# A nanobody against an anti-sigma factor antagonist

The nanobody covers a largely helical surface of its target, an anti-sigma factor antagonist from the Terrabacteria group, where hydrophobic side chains lie among polar and charged ones. Nothing here is measured: all structures and effects on binding are computed.

Target sequence: MAQQMTETSVRPVDNAASVIDILGEITARSEEQLMEAYARASGAETRVVILNFVRLDYMNSGGIGLLVTMLVRANRQKQKLCVYGLNEHYRQIFELTRLDEAIAIYDDEPAAVAGAKAS

Starting nanobody: EVQLVESGGGLVQAGGSLRLFCAASGFAVRDVVTAWLRQAPGKRREWVALILPSGDTGFAKSVKDRFTISRDNAKNTVSLQMNSLKPEDTAIYFCAKWDFGDDSLDFSWGQGTQVTVSS

Computed backbone of the complex, before any changes:
């Protein structure tokens, strides 16, 4: 499977928050790209990591497992992990698994940045 | 068949401790993500702690440094040690598992165990 099915980019959006833009798919095969993006997003001053799913085409259970791994890493770094841009299908999956309680879901980037700055 | 049975709940004074147990059958706890969630009266269910197959753990900010999650693979159990309990910790505590090893989004939880913290 070609690695180009998962593309990431990292954008700092203020001194304590970074956005990871995700394009294409998140599956178990995405681990290296996704965790490398997290490492780039997670600087010494980073308190919030935001996942942008607006251009996500597909995610399976293995991909969700990678998000849980990222959550554990962010928790250890005293960072919040949150998301925006989930379509209704994936929002429902987060709700059924209760991941929405651990990974806050916002409607768009301004909402995610504003909500995350509460710490 | 998959079953999760919580035990160990009860009434405790603020500042006290309780240990909750989750007995699992139908799957091996070492192979899945296991989590504790809780639900206070009139509130949505929230995650509390989780443990990955790797043994790595994560905690909600509200319980970090007060709660510990551990796993006994031989007994197929997961436990939650709760210290320095506060009235805000009063809730029904549920053990849940998420199996990210297949394409289905299967998760299960038990009936829960009540924890009541009096002031």
């Amino acid at each position: 499977m070609a690695q180009q099915m998962t593309e990431t980019s990292v954008r700092p959006v203020d001194n304590a928050a970074s956005v990871i833009d995700i394009l294409g798919e998140i599956t178990a095969r995405s681990e290296e790209q996704l965790m490398e993006a997290y490492a780039r997003a997670s600087g010494a001053e980073t308190r919030v990591v935001i996942l942008n799913f607006v251009r996500l085409d597909y995610m399976n259970s293995g991909g969700i497992g990678l998000l849980v791994t990222m959550l554990v890493r962010a928790n250890r770094q005293k960072q919040k992990l949150c998301v925006y841009g989930l379509n209704e299908h994936y929002r429902q999956i987060f709700e059924l698994t209760r991941l929405d309680e651990a990974i806050a879901i916002y409607d768009d980037e301004p909402a995610a940045v504003a909500g995350a700055k509460a710490s | 068949e998959v079953q999760l049975v919580e035990s160990g709940g009860g009434l405790v004074q603020a500042g006290g401790s309780l240990r909750l147990f989750c007995a699992a059958s139908g799957f091996a706890v070492r192979d899945v993500v296991t989590a504790w969630l809780r639900q206070a009266p009139g509130k949505r269910r929230e995650w509390v702690a989780l443990i990955l197959p790797s043994g790595d753990t994560g905690f909600a900010k509200s319980v970090k440094d007060r709660f510990t999650i551990s796993r006994d693979n031989a007994k197929n159990t997961v436990s939650l040690q709760m210290n320095s309990l506060k009235p805000e910790d009063t809730a029904i505590y549920f053990c849940a598992k998420w199996d990210f090893g297949d394409d289905s989004l299967d998760f299960s939880w038990g009936q829960g165990t009540q924890v009541t913290v009096s002031s």

Numbering is sequential along each chain. Each trial edits the parent, the best nanobody so far, in its binding loops (CDRs).

## Trial 1

Problem: Would aspartate 56 to glutamate with tryptophan 98 to leucine weaken binding or strengthen it?

Solution: Weaken it, by prediction. In the parent, CDR2's Asp56 forms a salt bridge with target Arg76, while CDR3's Trp98 hydrogen-bonds to the target's Thr97 backbone and rests against Leu99. The variant cannot be placed reliably, and neither edit can be singled out here.

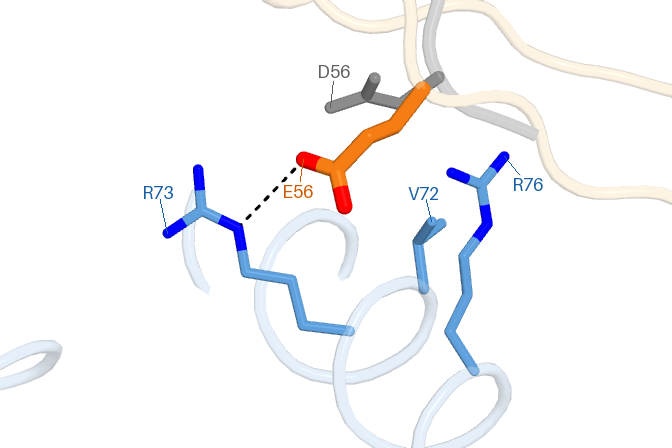
Aspartate 56 (gray) to glutamate (orange), with target Val72, Arg73 and Arg76 (blue). Each close-up shows one of several predicted models, with close polar atoms joined by dashes; only those that persist from model to model count as bonds in the text.

## Trial 2

Problem: Do aspartate 103 to proline and leucine 105 to isoleucine compromise binding?

Solution: Yes, predicted binding suffers. Both original CDR3 residues only graze target Ser61, and the variant's placement is uncertain. Proline or isoleucine may distort the loop.

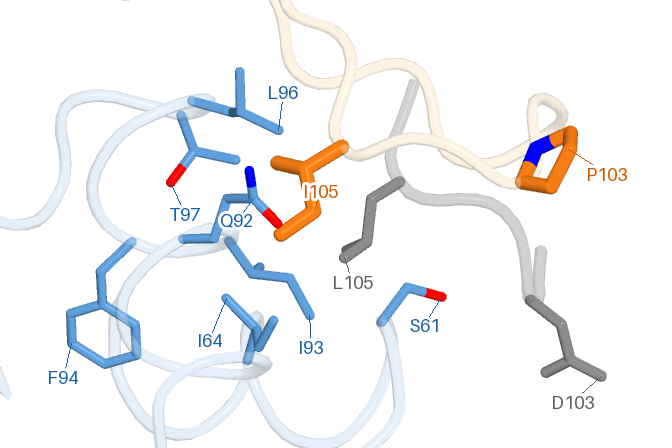
Aspartate 103 to proline and leucine 105 to isoleucine, overlaid on the parent's pose near target Ser61 and Ile93.

## Trial 3

Problem: Which binds more strongly, the parent or aspartate 56 to glutamate alone?

Solution: The variant is predicted stronger and becomes the parent. Its salt bridge moves from target Arg76 to Arg73, which the longer side chain may reach more easily. This points to the leucine as the liability in trial 1.

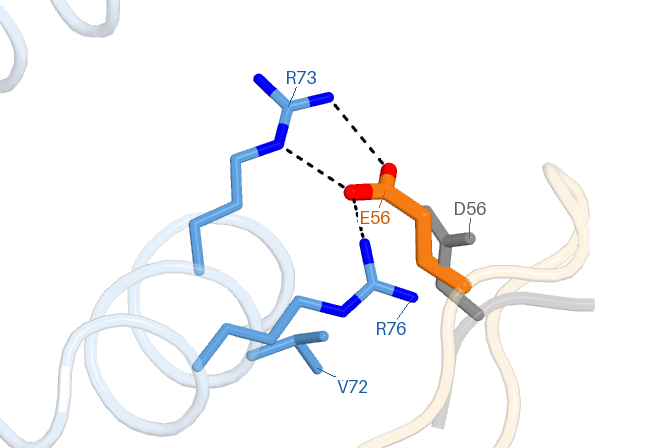
Aspartate 56 to glutamate, with target Val72, Arg73 and Arg76.

## Trial 4

Problem: Would phenylalanine 100 to histidine with glycine 101 to tyrosine make binding weaker or stronger?

Solution: Far weaker, by prediction, with no dependable pose. CDR3's Phe100 covers target Ser61, Ile64, Gly65 and Val68. Polar histidine may suit this helical patch poorly, or tyrosine may crowd the loop.

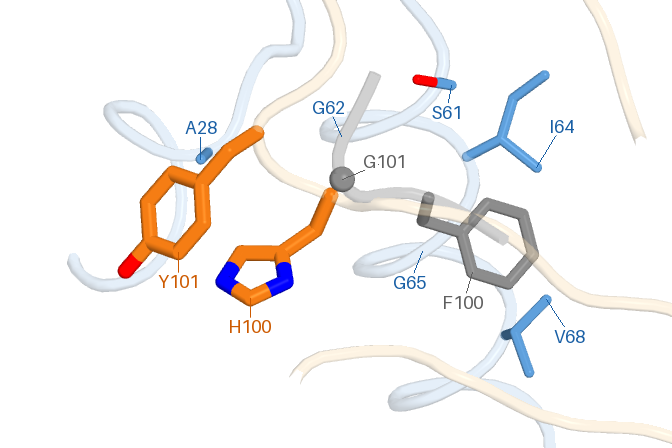
Phenylalanine 100 to histidine and glycine 101 to tyrosine, with target Ser61, Ile64 and Val68.

## Trial 5

Problem: Do valine 33 to alanine and tryptophan 98 to histidine impair binding?

Solution: Yes, modelled binding falls sharply, leaving the pose unresolved. CDR1's Val33 brushes target Val68, and Trp98 lies against target Thr97 and Leu99. Both edits remove hydrophobic surface, so either could contribute.

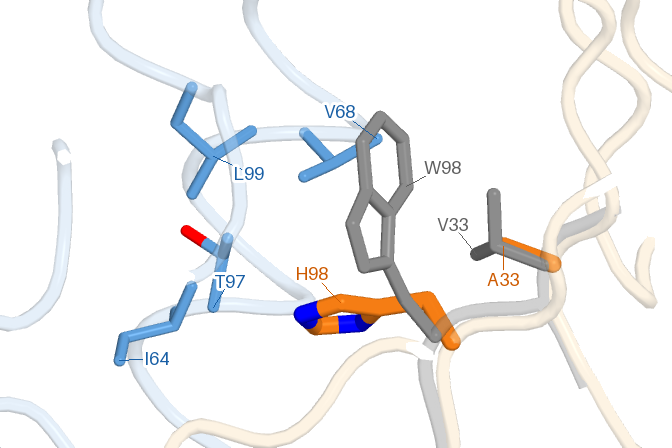
Valine 33 to alanine and tryptophan 98 to histidine, overlaid on the parent's pose near target Val68, Thr97 and Leu99.

## Trial 6

Problem: How does glycine 58 to lysine with phenylalanine 100 to methionine rank against the parent?

Solution: The parent is expected to bind far more strongly, and the variant's contacts are uncertain. Lysine brings bulk and charge to CDR2 near target Val72, while methionine removes a flat ring from the same helix's surface. Either could hurt.

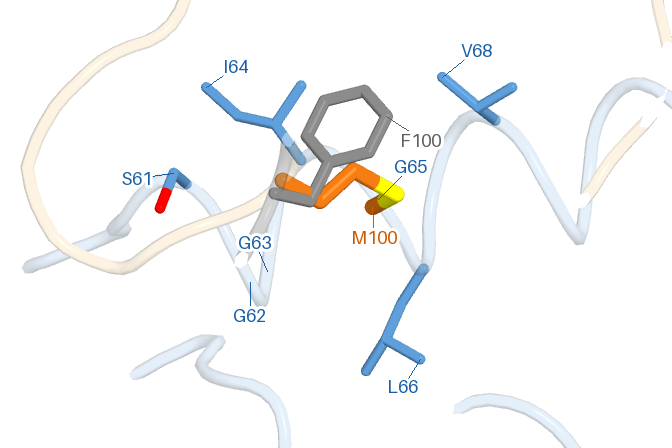
Phenylalanine 100 to methionine, overlaid on the parent's pose near target Ile64, Gly65 and Val68.

## Trial 7

Problem: Would glycine 58 to serine with phenylalanine 59 to tyrosine weaken binding or strengthen it?

Solution: Probably neither; predicted binding is roughly equal, and the parent stays. In CDR2, Ser58 gains packing against target Val72 and a hydrogen bond to target Asn75, while Tyr59 loses phenylalanine's faint contact with that asparagine. The added contacts bring no evident benefit.

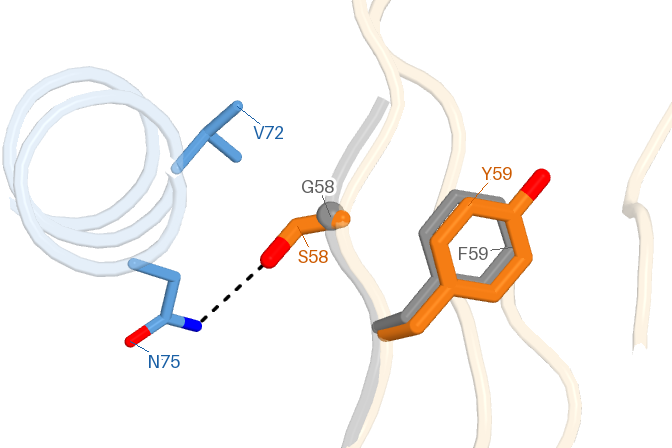
Glycine 58 to serine and phenylalanine 59 to tyrosine, with target Val72 and Asn75.

## Trial 8

Problem: Does phenylalanine 107 to asparagine compromise binding?

Solution: Yes, a severe loss is predicted. This CDR3 ring lies against target Thr97 and Arg98, and no convincing pose emerges without it. A small polar amide probably cannot replace its broad packing surface.

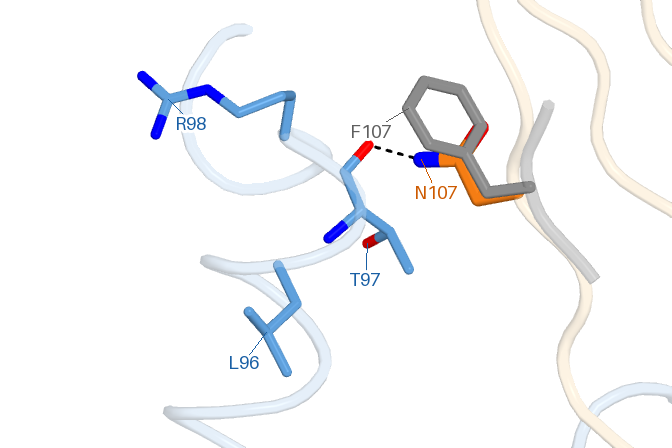
Phenylalanine 107 to asparagine, with target Leu96, Thr97 and Arg98.

## Trial 9

Problem: Which binds more strongly, the parent or valine 33 to phenylalanine with leucine 52 to histidine?

Solution: The parent, by a wide computed margin. CDR2's Leu52 meets target Thr69 and Val72, with Val33 near target Val68. The variant lacks a reliable placement, perhaps through added bulk, added polarity or both.

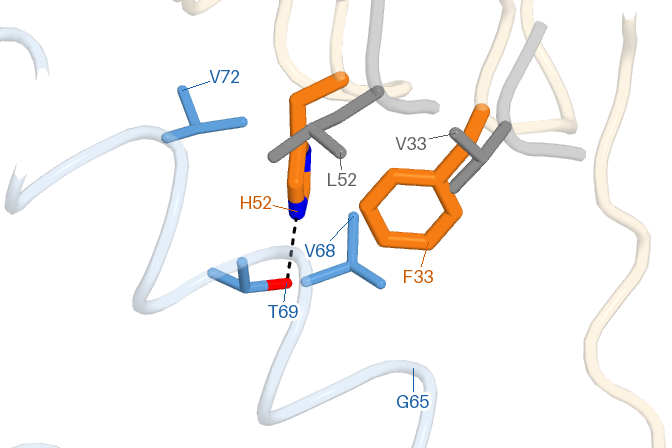
Valine 33 to phenylalanine and leucine 52 to histidine, with target Val68, Thr69 and Val72.

## Trial 10

Problem: Would leucine 50 to tyrosine with glutamate 56 to alanine make binding weaker or stronger?

Solution: Much weaker binding is expected, and the pose is uncertain. Tyrosine may be too large where CDR2's Leu50 meets target Val72, and alanine cannot keep the salt bridge to target Arg73.

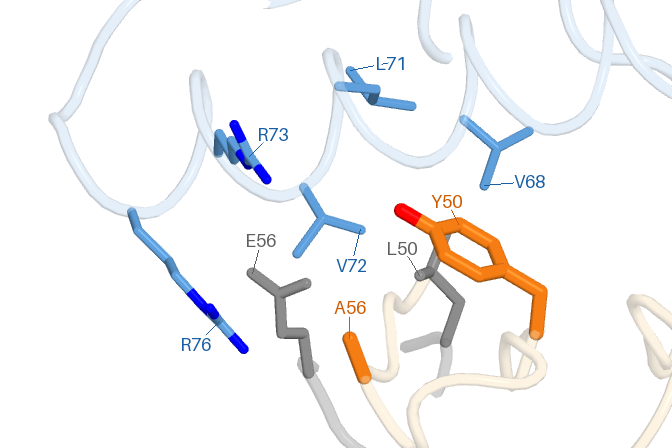
Leucine 50 to tyrosine and glutamate 56 to alanine, with target Val72 and Arg73.

## Trial 11

Problem: Does aspartate 99 to glutamate impair binding?

Solution: No, predicted binding is about the same, and the parent stays. Neither side chain at this CDR3 position steadily touches the target. Binder Arg44 gains a salt bridge with target Asp100, to no apparent advantage.

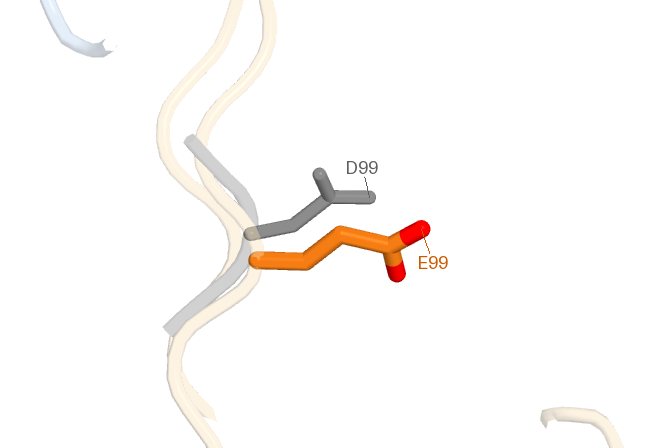
Aspartate 99 to glutamate, with no target residue close enough to draw.

## Trial 12

Problem: How does phenylalanine 59 to tyrosine alone rank against the parent?

Solution: They look equivalent in predicted strength, so the edit is dropped. Either ring only skims target Asn75, which may explain the tolerance. New contacts, from binder Arg44 to target Asp100 and binder Leu105 to target Ser61, make little apparent difference.

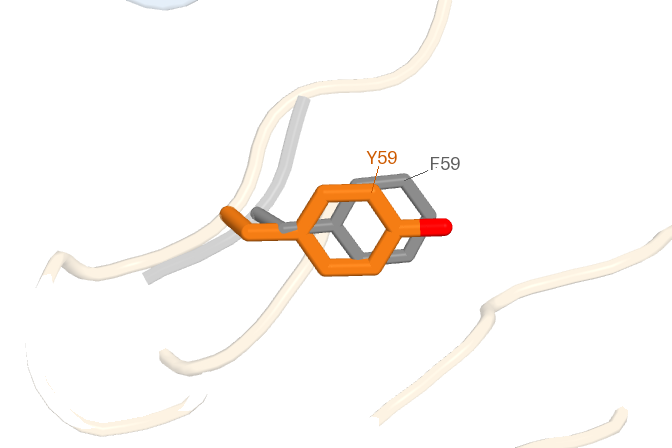
Phenylalanine 59 to tyrosine, with no target residue near enough to show.

## Trial 13

Problem: Would leucine 50 to lysine weaken binding or strengthen it?

Solution: It is predicted to weaken binding greatly, leaving no trustworthy pose. Leucine makes a hydrophobic contact with target Val72, where burying lysine's charge is probably costly.

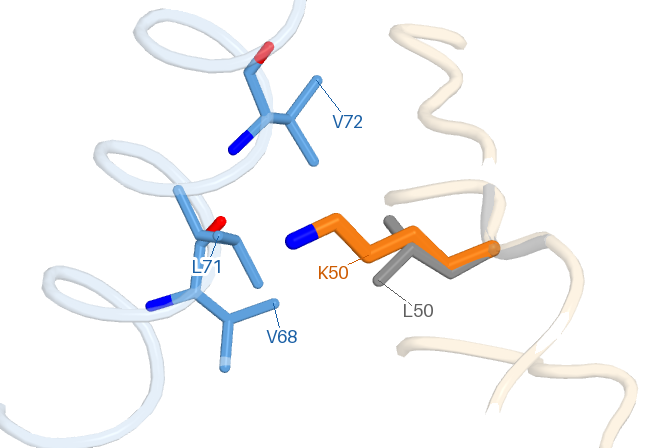
Leucine 50 to lysine, overlaid on the parent's pose near target Val68, Leu71 and Val72.

## Trial 14

Problem: Do glycine 58 to alanine and serine 104 to isoleucine compromise binding?

Solution: No, they strengthen modelled binding, and both carry forward. Ala58 nestles against target Val72 and Asn75, where glycine made little contact. CDR3's Ile104, like serine, only grazes target Ser61. Meanwhile, binder Arg44 loses its salt bridge to target Glu101, and binder Leu52 its contact with target Thr69. Alanine's methyl may fill a gap, but neither edit is tested alone.

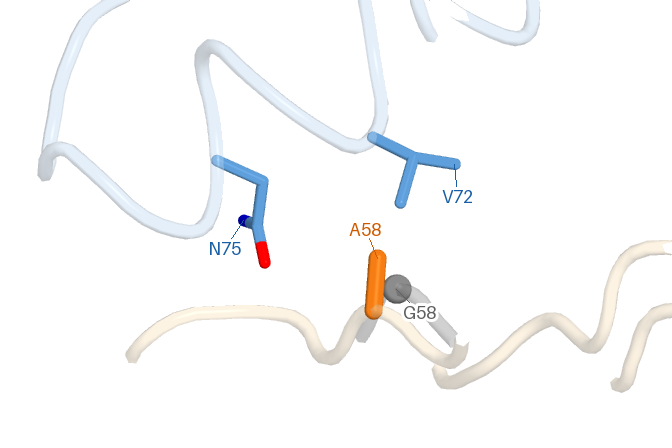
Glycine 58 to alanine, with target Val72 and Asn75.

## Trial 15

Problem: Which binds more strongly, the parent or leucine 52 to phenylalanine?

Solution: The parent is predicted to be far stronger. Leucine sits against target Val72, whereas the variant cannot be placed with confidence. Both side chains are hydrophobic, so the ring's size or shape is the likely trouble.

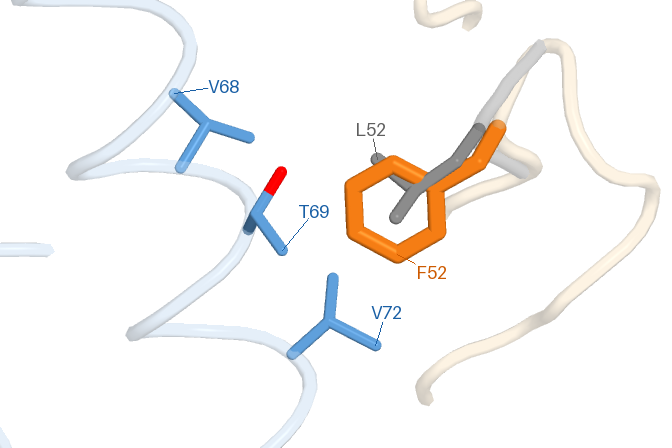
Leucine 52 to phenylalanine, overlaid on the parent's pose near target Val68, Thr69 and Val72.

## Trial 16

Problem: Would tryptophan 98 to tyrosine make binding weaker or stronger?

Solution: Stronger, by prediction, and the edit is kept. Tyrosine preserves the hydrogen bond to the target's Thr97 backbone and the contact with Leu99, while adding packing against Thr97. A large ring with a well-placed hydrogen-bond donor seems to suit this site: leucine has neither, and histidine may be too short.

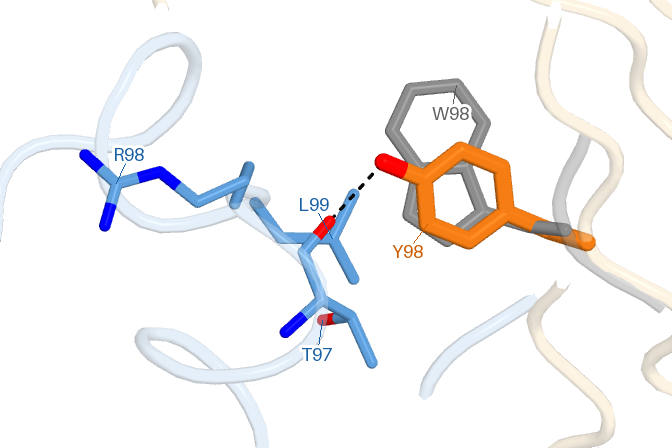
Tryptophan 98 to tyrosine, with target Thr97, Arg98 and Leu99.

## The resulting design

The best design carries aspartate 56 to glutamate, glycine 58 to alanine, tryptophan 98 to tyrosine and serine 104 to isoleucine. It is predicted to bind far better than the start, through a confidently modelled interface.

Final sequence: EVQLVESGGGLVQAGGSLRLFCAASGFAVRDVVTAWLRQAPGKRREWVALILPSGETAFAKSVKDRFTISRDNAKNTVSLQMNSLKPEDTAIYFCAKYDFGDDILDFSWGQGTQVTVSS

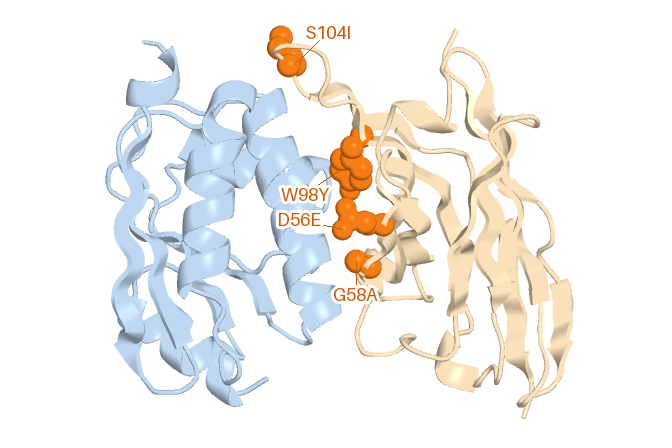
The final complex, with the target pale blue, the binder pale orange and changed side chains as orange spheres.

## What this target wants

In CDR3, the predictions favor three aromatic residues: Phe100 over the target helix from Ser61 to Val68, Tyr98 against target Thr97 and Leu99, and Phe107 beside target Thr97. Framework residues Leu37, Trp47 and Trp109, untested here, add packing around target Arg98 and Ala102.

In CDR2, they favor aliphatic side chains around target Val72, with leucines at 50 and 52 and a small residue at 58, plus glutamate at 56 to reach target Arg73. Binder positions 59 and 99 tolerate conservative edits.

The clearest things to avoid are a positive charge at binder position 50, a bulky ring at 52 and a small polar residue at 107. Replacing Phe100 or shrinking residue 98 to leucine or histidine also looks unfavorable, though that evidence comes from paired edits.